# Nanobody design review: a bacterial Hpt domain-containing protein

Target, an Hpt domain-containing protein: MTGDGLSSPVDLSYLQEYTDGDTEMIASLLDVFRETVSESLEVLKSAIQDPSMASWKSAAHKLKGAAGYVGATHMKALCDTAQNMDEGTLEEKQARFNEILYSYERVTLFLKERKL

Starting nanobody, numbered sequentially along the chain: QVQLQESGGGLVMTGGSLRLSCAVSGRTSSVFASAWFRQAPGKEREFVSGMHILDRTTYSADSVKDRFTISRDKTKNTVYLQMNSLKPEDTAVYYCAASRNIDKDLVPNLGGYDYWGQGTQVTVSS

Predicted starting complex, target first:
Amino acid sequence: MTGDGLSSPVDLSYLQEYTDGDTEMIASLLDVFRETVSESLEVLKSAIQDPSMASWKSAAHKLKGAAGYVGATHMKALCDTAQNMDEGTLEEKQARFNEILYSYERVTLFLKERKL
Amino acid sequence: QVQLQESGGGLVMTGGSLRLSCAVSGRTSSVFASAWFRQAPGKEREFVSGMHILDRTTYSADSVKDRFTISRDKTKNTVYLQMNSLKPEDTAVYYCAASRNIDKDLVPNLGGYDYWGQGTQVTVSS
């Protein structure tokens, strides 16, 4: 793996910097990341049908923060785009949700391959 | 199973300084925020200053910003509150708190904290 971070779903240098390489803290952070994303993705999915953007923006904001702490920079960028939607059709919200879900699946596989 | 132990409180004259310490022990790898709260007699506990551990962003109540500074020594697992230009209205019991939540929006929120110290008294005299 080249480690340039642009093609990787996770830039592991963020985990090292935030935790100073503390393996127990890394494990705790990744556990909380998975819990936070699972909960917030359910909220985001439910918000697709909601004409109000409040739940959508709130869930996207939480997803963006969680992705940032683990170095999932592409996922973070997708969540930022979703957070900044002032309105959206069902189709637009569904597409944004699908992109975020796919990016999370890539993050999950990357972490699993590294036994994280 | 995180334990917090405050120290450094005491009596100080108006205009003086104190540094509070909070030693954090136990399962410290699961702590993602630390904060100081205070409670004066007859008043509710209020946020003073806090820090998100991962990105080191700090937060302070308007009443103490520019006078109080939170910091952390990770090698000692100790959180500090440097209190300068102290006023009589700063008199209170000061509590250290720690959170397992990574959501930094909860750092100033009383309800976001899972672990609490027993408090240290700060008294500012005229």
């Amino acid at each position: 793996m080249t480690g340039d971070g642009l093609s990787s779903p996770v830039d592991l240098s963020y985990l090292q910097e935030y935790t100073d390489g503390d393996t127990e803290m890394i494990a705790s952070l990744l556990d909380v990341f998975r819990e936070t994303v699972s909960e917030s993705l359910e909220v985001l999915k439910s918000a697709i049908q909601d004409p109000s953007m409040a739940s959508w923006k709130s869930a996207a904001h939480k997803l963006k923060g969680a992705a940032g702490y683990v170095g999932a920079t592409h996922m973070k960028a997708l969540c930022d785009t979703a957070q900044n939607m002032d309105e959206g059709t069902l189709e637009e919200k569904q597409a944004r949700f699908n992109e975020i879900l796919y990016s999370y699946e890539r993050v999950t596989l990357f972490l699993k391959e590294r036994k994280l | 199973q995180v334990q917090l132990q405050e120290s450094g409180g005491g009596l100080v004259m108006t205009g003086g300084s104190l540094r509070l310490s909070c030693a954090v022990s136990g399962r410290t790898s699961s702590v993602f925020a630390s904060a100081w709260f205070r409670q004066a007699p007859g008043k509710e506990r209020e946020f003073v200053s806090g820090m998100h551990i991962l990105d080191r962003t700090t937060y302070s109540a308007d009443s103490v910003k520019d006078r109080f500074t939170i910091s952390r020594d990770k090698t000692k697992n100790t959180v500090y509150l440097q209190m300068n230009s102290l006023k009589p209205e700063d008199t209170a019991v000061y509590y250290c708190a720690a959170s397992r939540n990574i959501d930094k929006d909860l750092v100033p929120n009383l309800g976001g904290y899972d672990y609490w110290g027993q408090g240290t008294q700060v008294t500012v005299s005229s």

Every structure and binding effect described here came from computation, not experiment.

## Phenylalanine 32 to tyrosine, isoleucine 53 to phenylalanine

In the nanobody's CDR1, Phe32 lay against the target's Met25, Ser28, Leu29 and Val32, while Ile53 in CDR2 grazed Met25. The predicted effect of the substitutions on binding was strongly negative. The candidate had no reliable pose, but a hydroxyl on this largely nonpolar patch or a bulky ring at 53 could have been responsible.

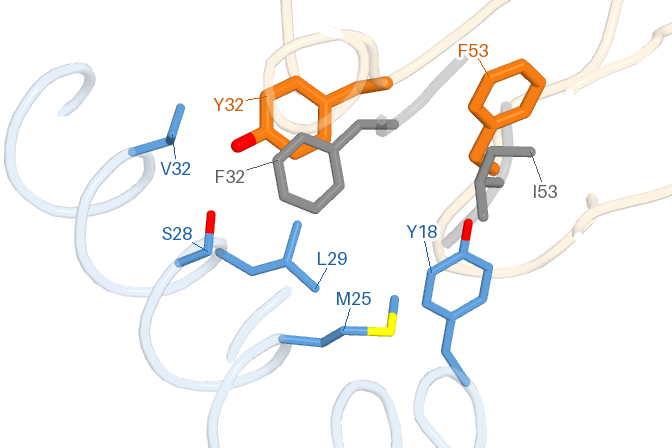
Phenylalanine 32 to tyrosine and isoleucine 53 to phenylalanine near target Met25, Leu29 and Val32, with old side chains gray, new ones orange and target residues blue. Throughout, dashed lines are the polar contacts of just the one model drawn; the text goes by what most predictions agree on, which may be fewer bonds.

## Serine 29 to phenylalanine, valine 31 to isoleucine

In CDR1, Ser29 rested on target Glu24 and Met25, and Val31 brushed Met25. With both substitutions present, modelled binding appeared greatly diminished. The complex could not be placed with confidence; the larger side chains may have crowded that helix.

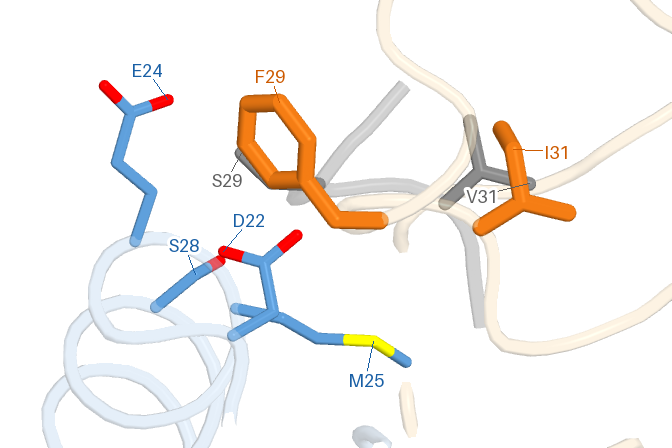
Serine 29 to phenylalanine and valine 31 to isoleucine beside target Glu24 and Met25.

## Histidine 52 to asparagine, aspartate 114 to glutamine

His52 in CDR2 packed against target Tyr69 and hydrogen-bonded to it, whereas Asp114 in CDR3 had no persistent target contact. Once the nanobody acquired these substitutions, the complex was predicted to be more stable, and this candidate became the working design.

Asn52 kept the hydrogen bond without the packing, Gln114 stayed off the interface, and the nanobody's Ser30 gained a hydrogen bond to target Ser28. A compact amide may have let the loops settle better, though neither substitution was tested alone.

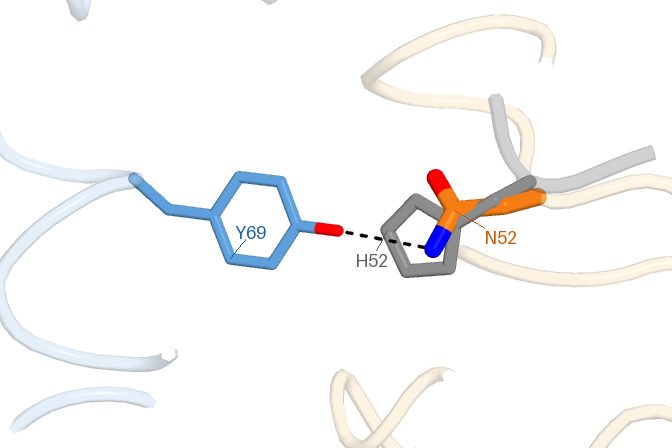
Histidine 52 to asparagine beside target Tyr69.

## Phenylalanine 32 to leucine, asparagine 52 to tyrosine

Phe32 covered the target patch from Met25 to Val32, and Asn52 hydrogen-bonded to target Tyr69. Against the working design, this candidate was predicted to be a far poorer binder. No dependable pose emerged. Leucine may have covered too little of the patch, or tyrosine may have been too large at 52.

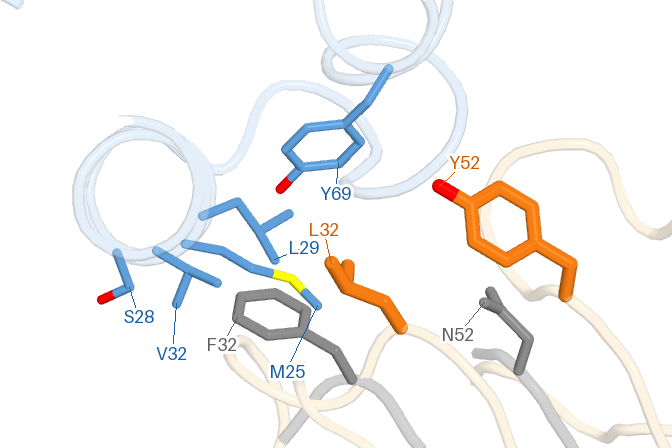
Phenylalanine 32 to leucine and asparagine 52 to tyrosine with target Met25, Leu29, Val32 and Tyr69.

## Aspartate 55 to glutamate, aspartate 103 to asparagine

Asp55 in CDR2 hydrogen-bonded to target Tyr69, and Asp103 in CDR3 lightly touched target Lys62. The pair seemed to help predicted binding, and both were carried into the working design.

Glu55 retained the hydrogen bond and added packing against Tyr69, plausibly through its extra methylene. Asn103 still only grazed Lys62, so the contacts pointed toward position 55, although removing the charge at 103 could also have contributed.

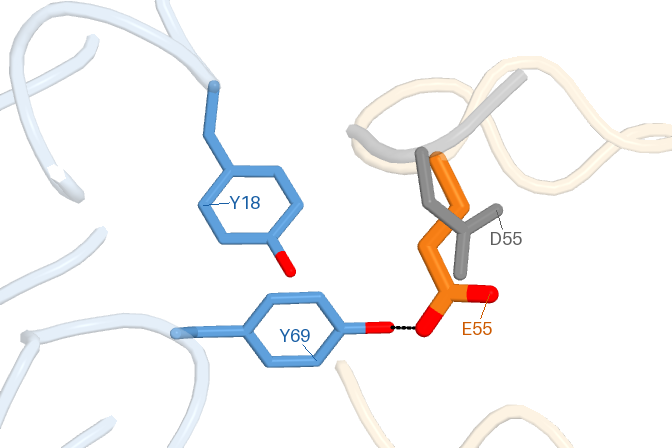
Aspartate 55 to glutamate near target Tyr18 and Tyr69.

## Leucine 54 to proline, arginine 56 to asparagine

In CDR2, Leu54 nestled against target Tyr18, Leu29 and Tyr69, and Arg56 formed a salt bridge with target Asp20. The computed effect on binding was sharply negative, and the pose was uncertain. Proline could have distorted the loop and given up nonpolar contact, while neutral asparagine could not supply a salt bridge.

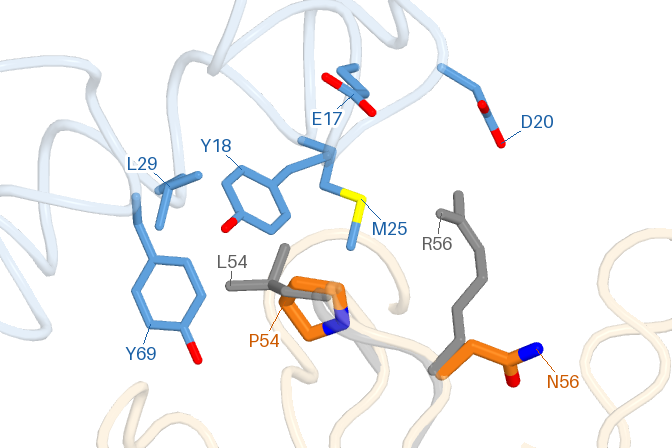
Leucine 54 to proline and arginine 56 to asparagine, overlaid on the working design's pose, with target Tyr18, Asp20, Leu29 and Tyr69.

## Serine 29 to valine, phenylalanine 32 to histidine

Ser29 sat against target Glu24 and Met25, with Phe32 on the neighboring nonpolar patch. In the presence of these substitutions, predicted binding appeared much weaker. The model offered no trustworthy placement. Histidine's polar ring probably suited the patch poorly, and branched valine may have fitted awkwardly at 29.

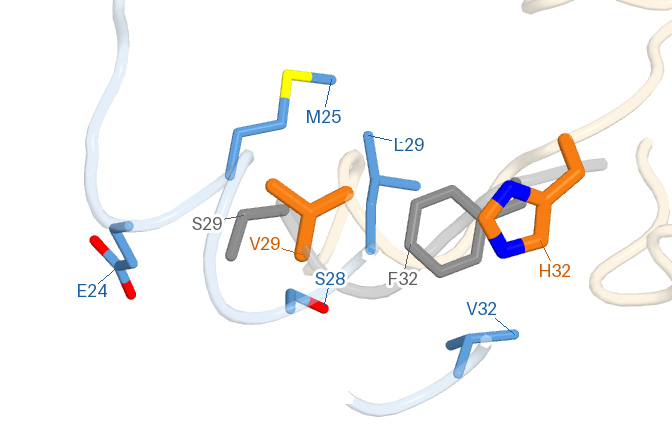
Serine 29 to valine and phenylalanine 32 to histidine with target Glu24, Met25, Leu29 and Val32.

## Leucine 54 to phenylalanine, isoleucine 102 to valine

Leu54 contacted target Tyr18, Leu29 and Tyr69, while Ile102 in CDR3 packed against target Leu29, Val32, Ala66 and Tyr69. With these substitutions, the complex was expected to be far less stable.

Phe54 lost contact with Tyr69, and Val102 no longer reached Leu29 or Ala66. The hydrogen bonds from nanobody Ser30 and Glu55 also disappeared, as did the Arg56 salt bridge. Both new residues were hydrophobic, so altered shape likely shifted the wider interface.

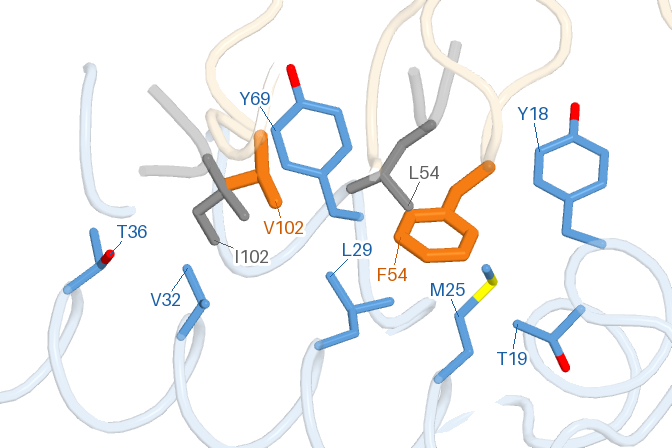
Leucine 54 to phenylalanine and isoleucine 102 to valine among target Tyr18, Leu29, Val32 and Tyr69.

## Serine 29 to lysine, glutamate 55 to valine

Ser29 touched target Glu24 and Met25, and Glu55 both hydrogen-bonded to and packed against target Tyr69. Compared with the working design, the candidate was predicted to bind far more poorly.

Lys29 kept serine's contacts and added packing and a salt bridge with target Asp22. Val55 left Tyr69 and lay against target Tyr18. The new, probably exposed salt bridge apparently did not offset the loss at Tyr69.

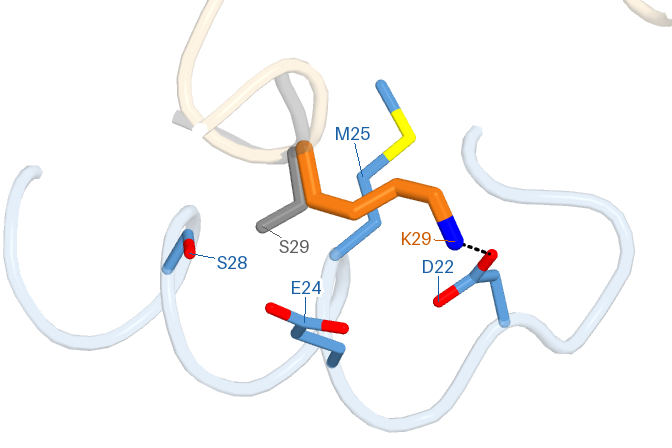
Serine 29 to lysine near target Asp22, Glu24 and Met25.

## Serine 30 to threonine, aspartate 105 to serine

Ser30 in CDR1 hydrogen-bonded to target Ser28, and Asp105 in CDR3 to target His61. This pair seemed to hurt modelled binding severely, leaving no credible pose. Threonine's methyl may have disturbed the first bond, or serine may have been too short for the second.

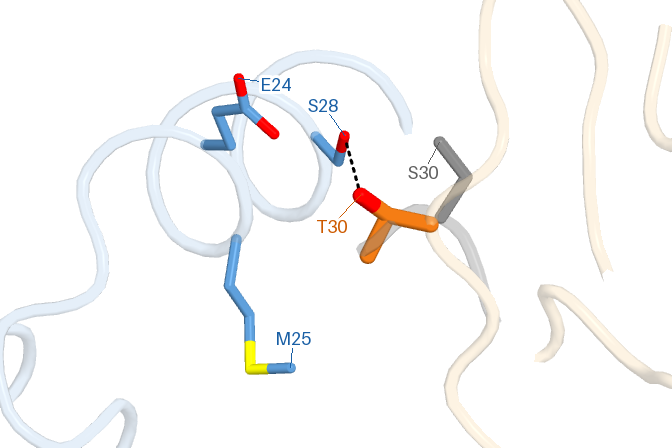
Serine 30 to threonine near target Glu24, Met25 and Ser28.

## Phenylalanine 32 to leucine, arginine 56 to tyrosine

Phe32 packed on the patch around target Leu29, and Arg56 paired with target Asp20. The predicted effect on binding was again strongly negative. The placement was unreliable, but the candidate had given up both an aromatic ring on the patch and a complementary charge, and either might have mattered.

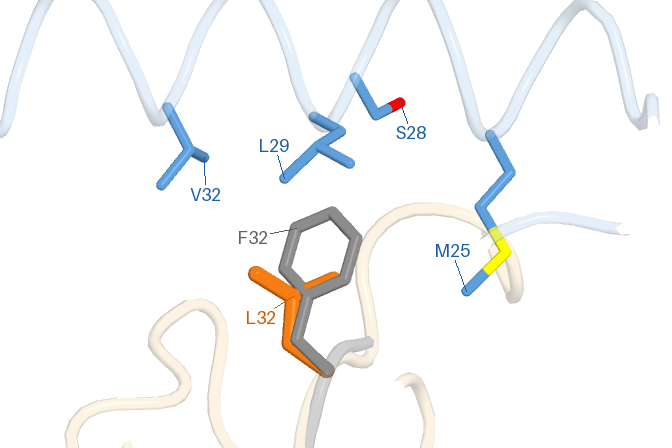
Phenylalanine 32 to leucine, overlaid on the working design's pose, with target Met25, Ser28, Leu29 and Val32.

## Lysine 104 to leucine, aspartate 105 to glutamate

In CDR3, Lys104 skimmed target Tyr69, and Asp105 hydrogen-bonded to target His61. With these substitutions, computed binding appeared diminished, though less drastically than in the other rejected candidates.

Leu104 made no lasting contact and Glu105 only brushed His61, while nanobody Asn103 gained a hydrogen bond to the backbone of target Lys62. The longer acid probably misplaced its carboxylate for His61.

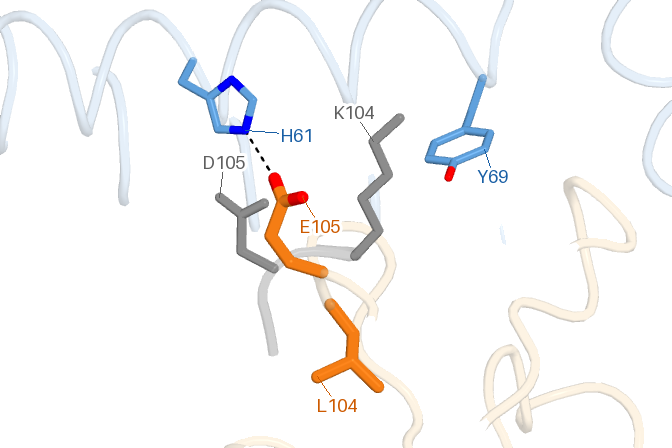
Lysine 104 to leucine and aspartate 105 to glutamate near target His61 and Tyr69.

## Glutamate 55 to aspartate, arginine 56 to glycine

Glu55 engaged target Tyr69 through packing and a hydrogen bond, and Arg56 bridged to target Asp20. Given these substitutions, the complex was predicted to be much less stable.

Asp55 kept only the hydrogen bond, and Gly56 made no steady contact. The missing salt bridge and reduced packing were likely costs, and glycine may also have loosened CDR2.

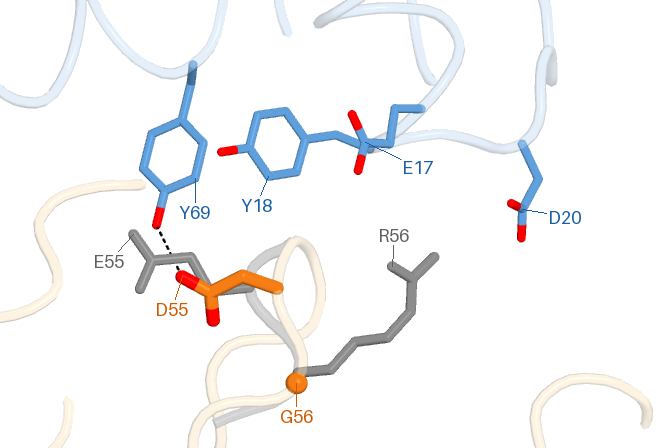
Glutamate 55 to aspartate and arginine 56 to glycine near target Asp20 and Tyr69.

## Arginine 56 to glycine, lysine 104 to threonine

Arg56 paired with target Asp20, whereas Lys104 had only slight contact with target Tyr69. Relative to the working design, the predicted result was a much poorer binder.

Thr104 grazed Tyr69 as lysine had, but Gly56 lost the salt bridge. With Glu55 intact this time, arginine's removal was the likelier cause, although it was not isolated.

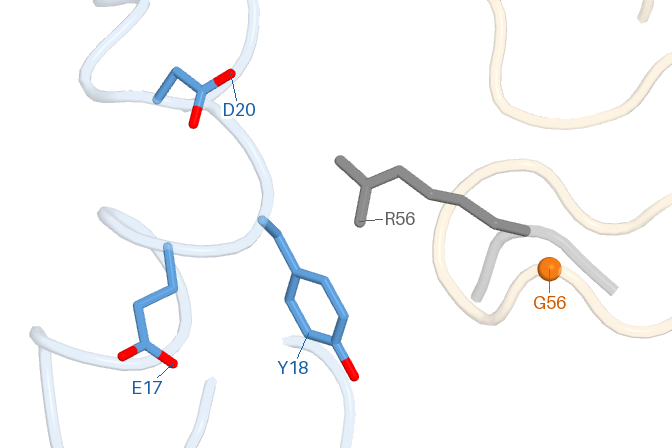
Arginine 56 to glycine near target Glu17, Tyr18 and Asp20.

## Asparagine 52 to tryptophan, glutamate 55 to tryptophan

Asn52 and Glu55 both hydrogen-bonded to target Tyr69, with Glu55 also packing against it. The substitutions seemed to damage predicted binding badly. No convincing pose was found, perhaps because the bulky indoles could not reproduce the polar contacts around Tyr69.

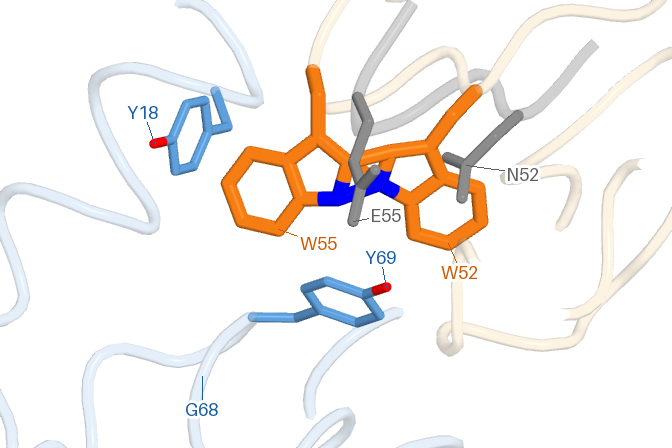
Asparagine 52 to tryptophan and glutamate 55 to tryptophan near target Tyr18, Gly68 and Tyr69.

## The resulting design

The best design combined histidine 52 to asparagine, aspartate 55 to glutamate, aspartate 103 to asparagine and aspartate 114 to glutamine. It was predicted to bind far better than the starting nanobody, with a confidently modelled interface.

Final sequence: QVQLQESGGGLVMTGGSLRLSCAVSGRTSSVFASAWFRQAPGKEREFVSGMNILERTTYSADSVKDRFTISRDKTKNTVYLQMNSLKPEDTAVYYCAASRNINKDLVPNLGGYQYWGQGTQVTVSS

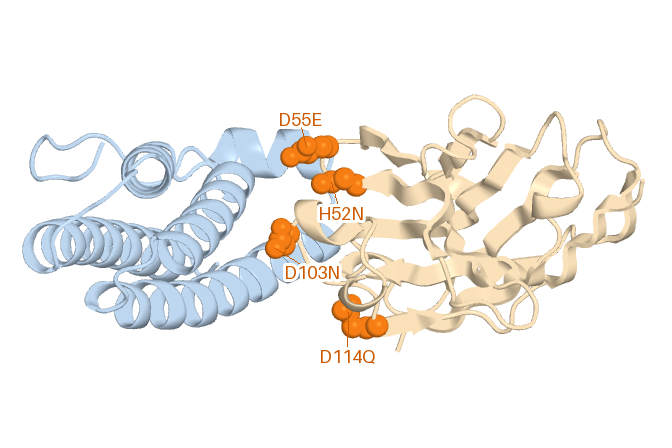
The final complex, with the target pale blue, the nanobody pale orange and side chains that differ from the start as orange spheres.

## What the predictions favor

The predictions favored closely fitted nonpolar side chains around target Leu29: nanobody Phe32 toward Met25 and Val32, Leu54 toward Tyr18 and Tyr69, and Ile102 toward Val32, Ala66 and Tyr69. Target Tyr69 was also best served by polar partners, a compact amide at 52 and a glutamate at 55.

Around this core, the preferred nanobody had small serines at 29 and 30, Asp105 facing target His61, and Arg56 facing target Asp20. Framework Lys74 also paired with Asp20, and CDR3 Arg100 with target Glu35, though neither was varied.

The changes to avoid were reshaping the nonpolar core, putting bulky aromatics at 52 or 55, removing the charge at 56 and altering the acid at 105. Because substitutions always came in pairs, each of these preferences remains an inference.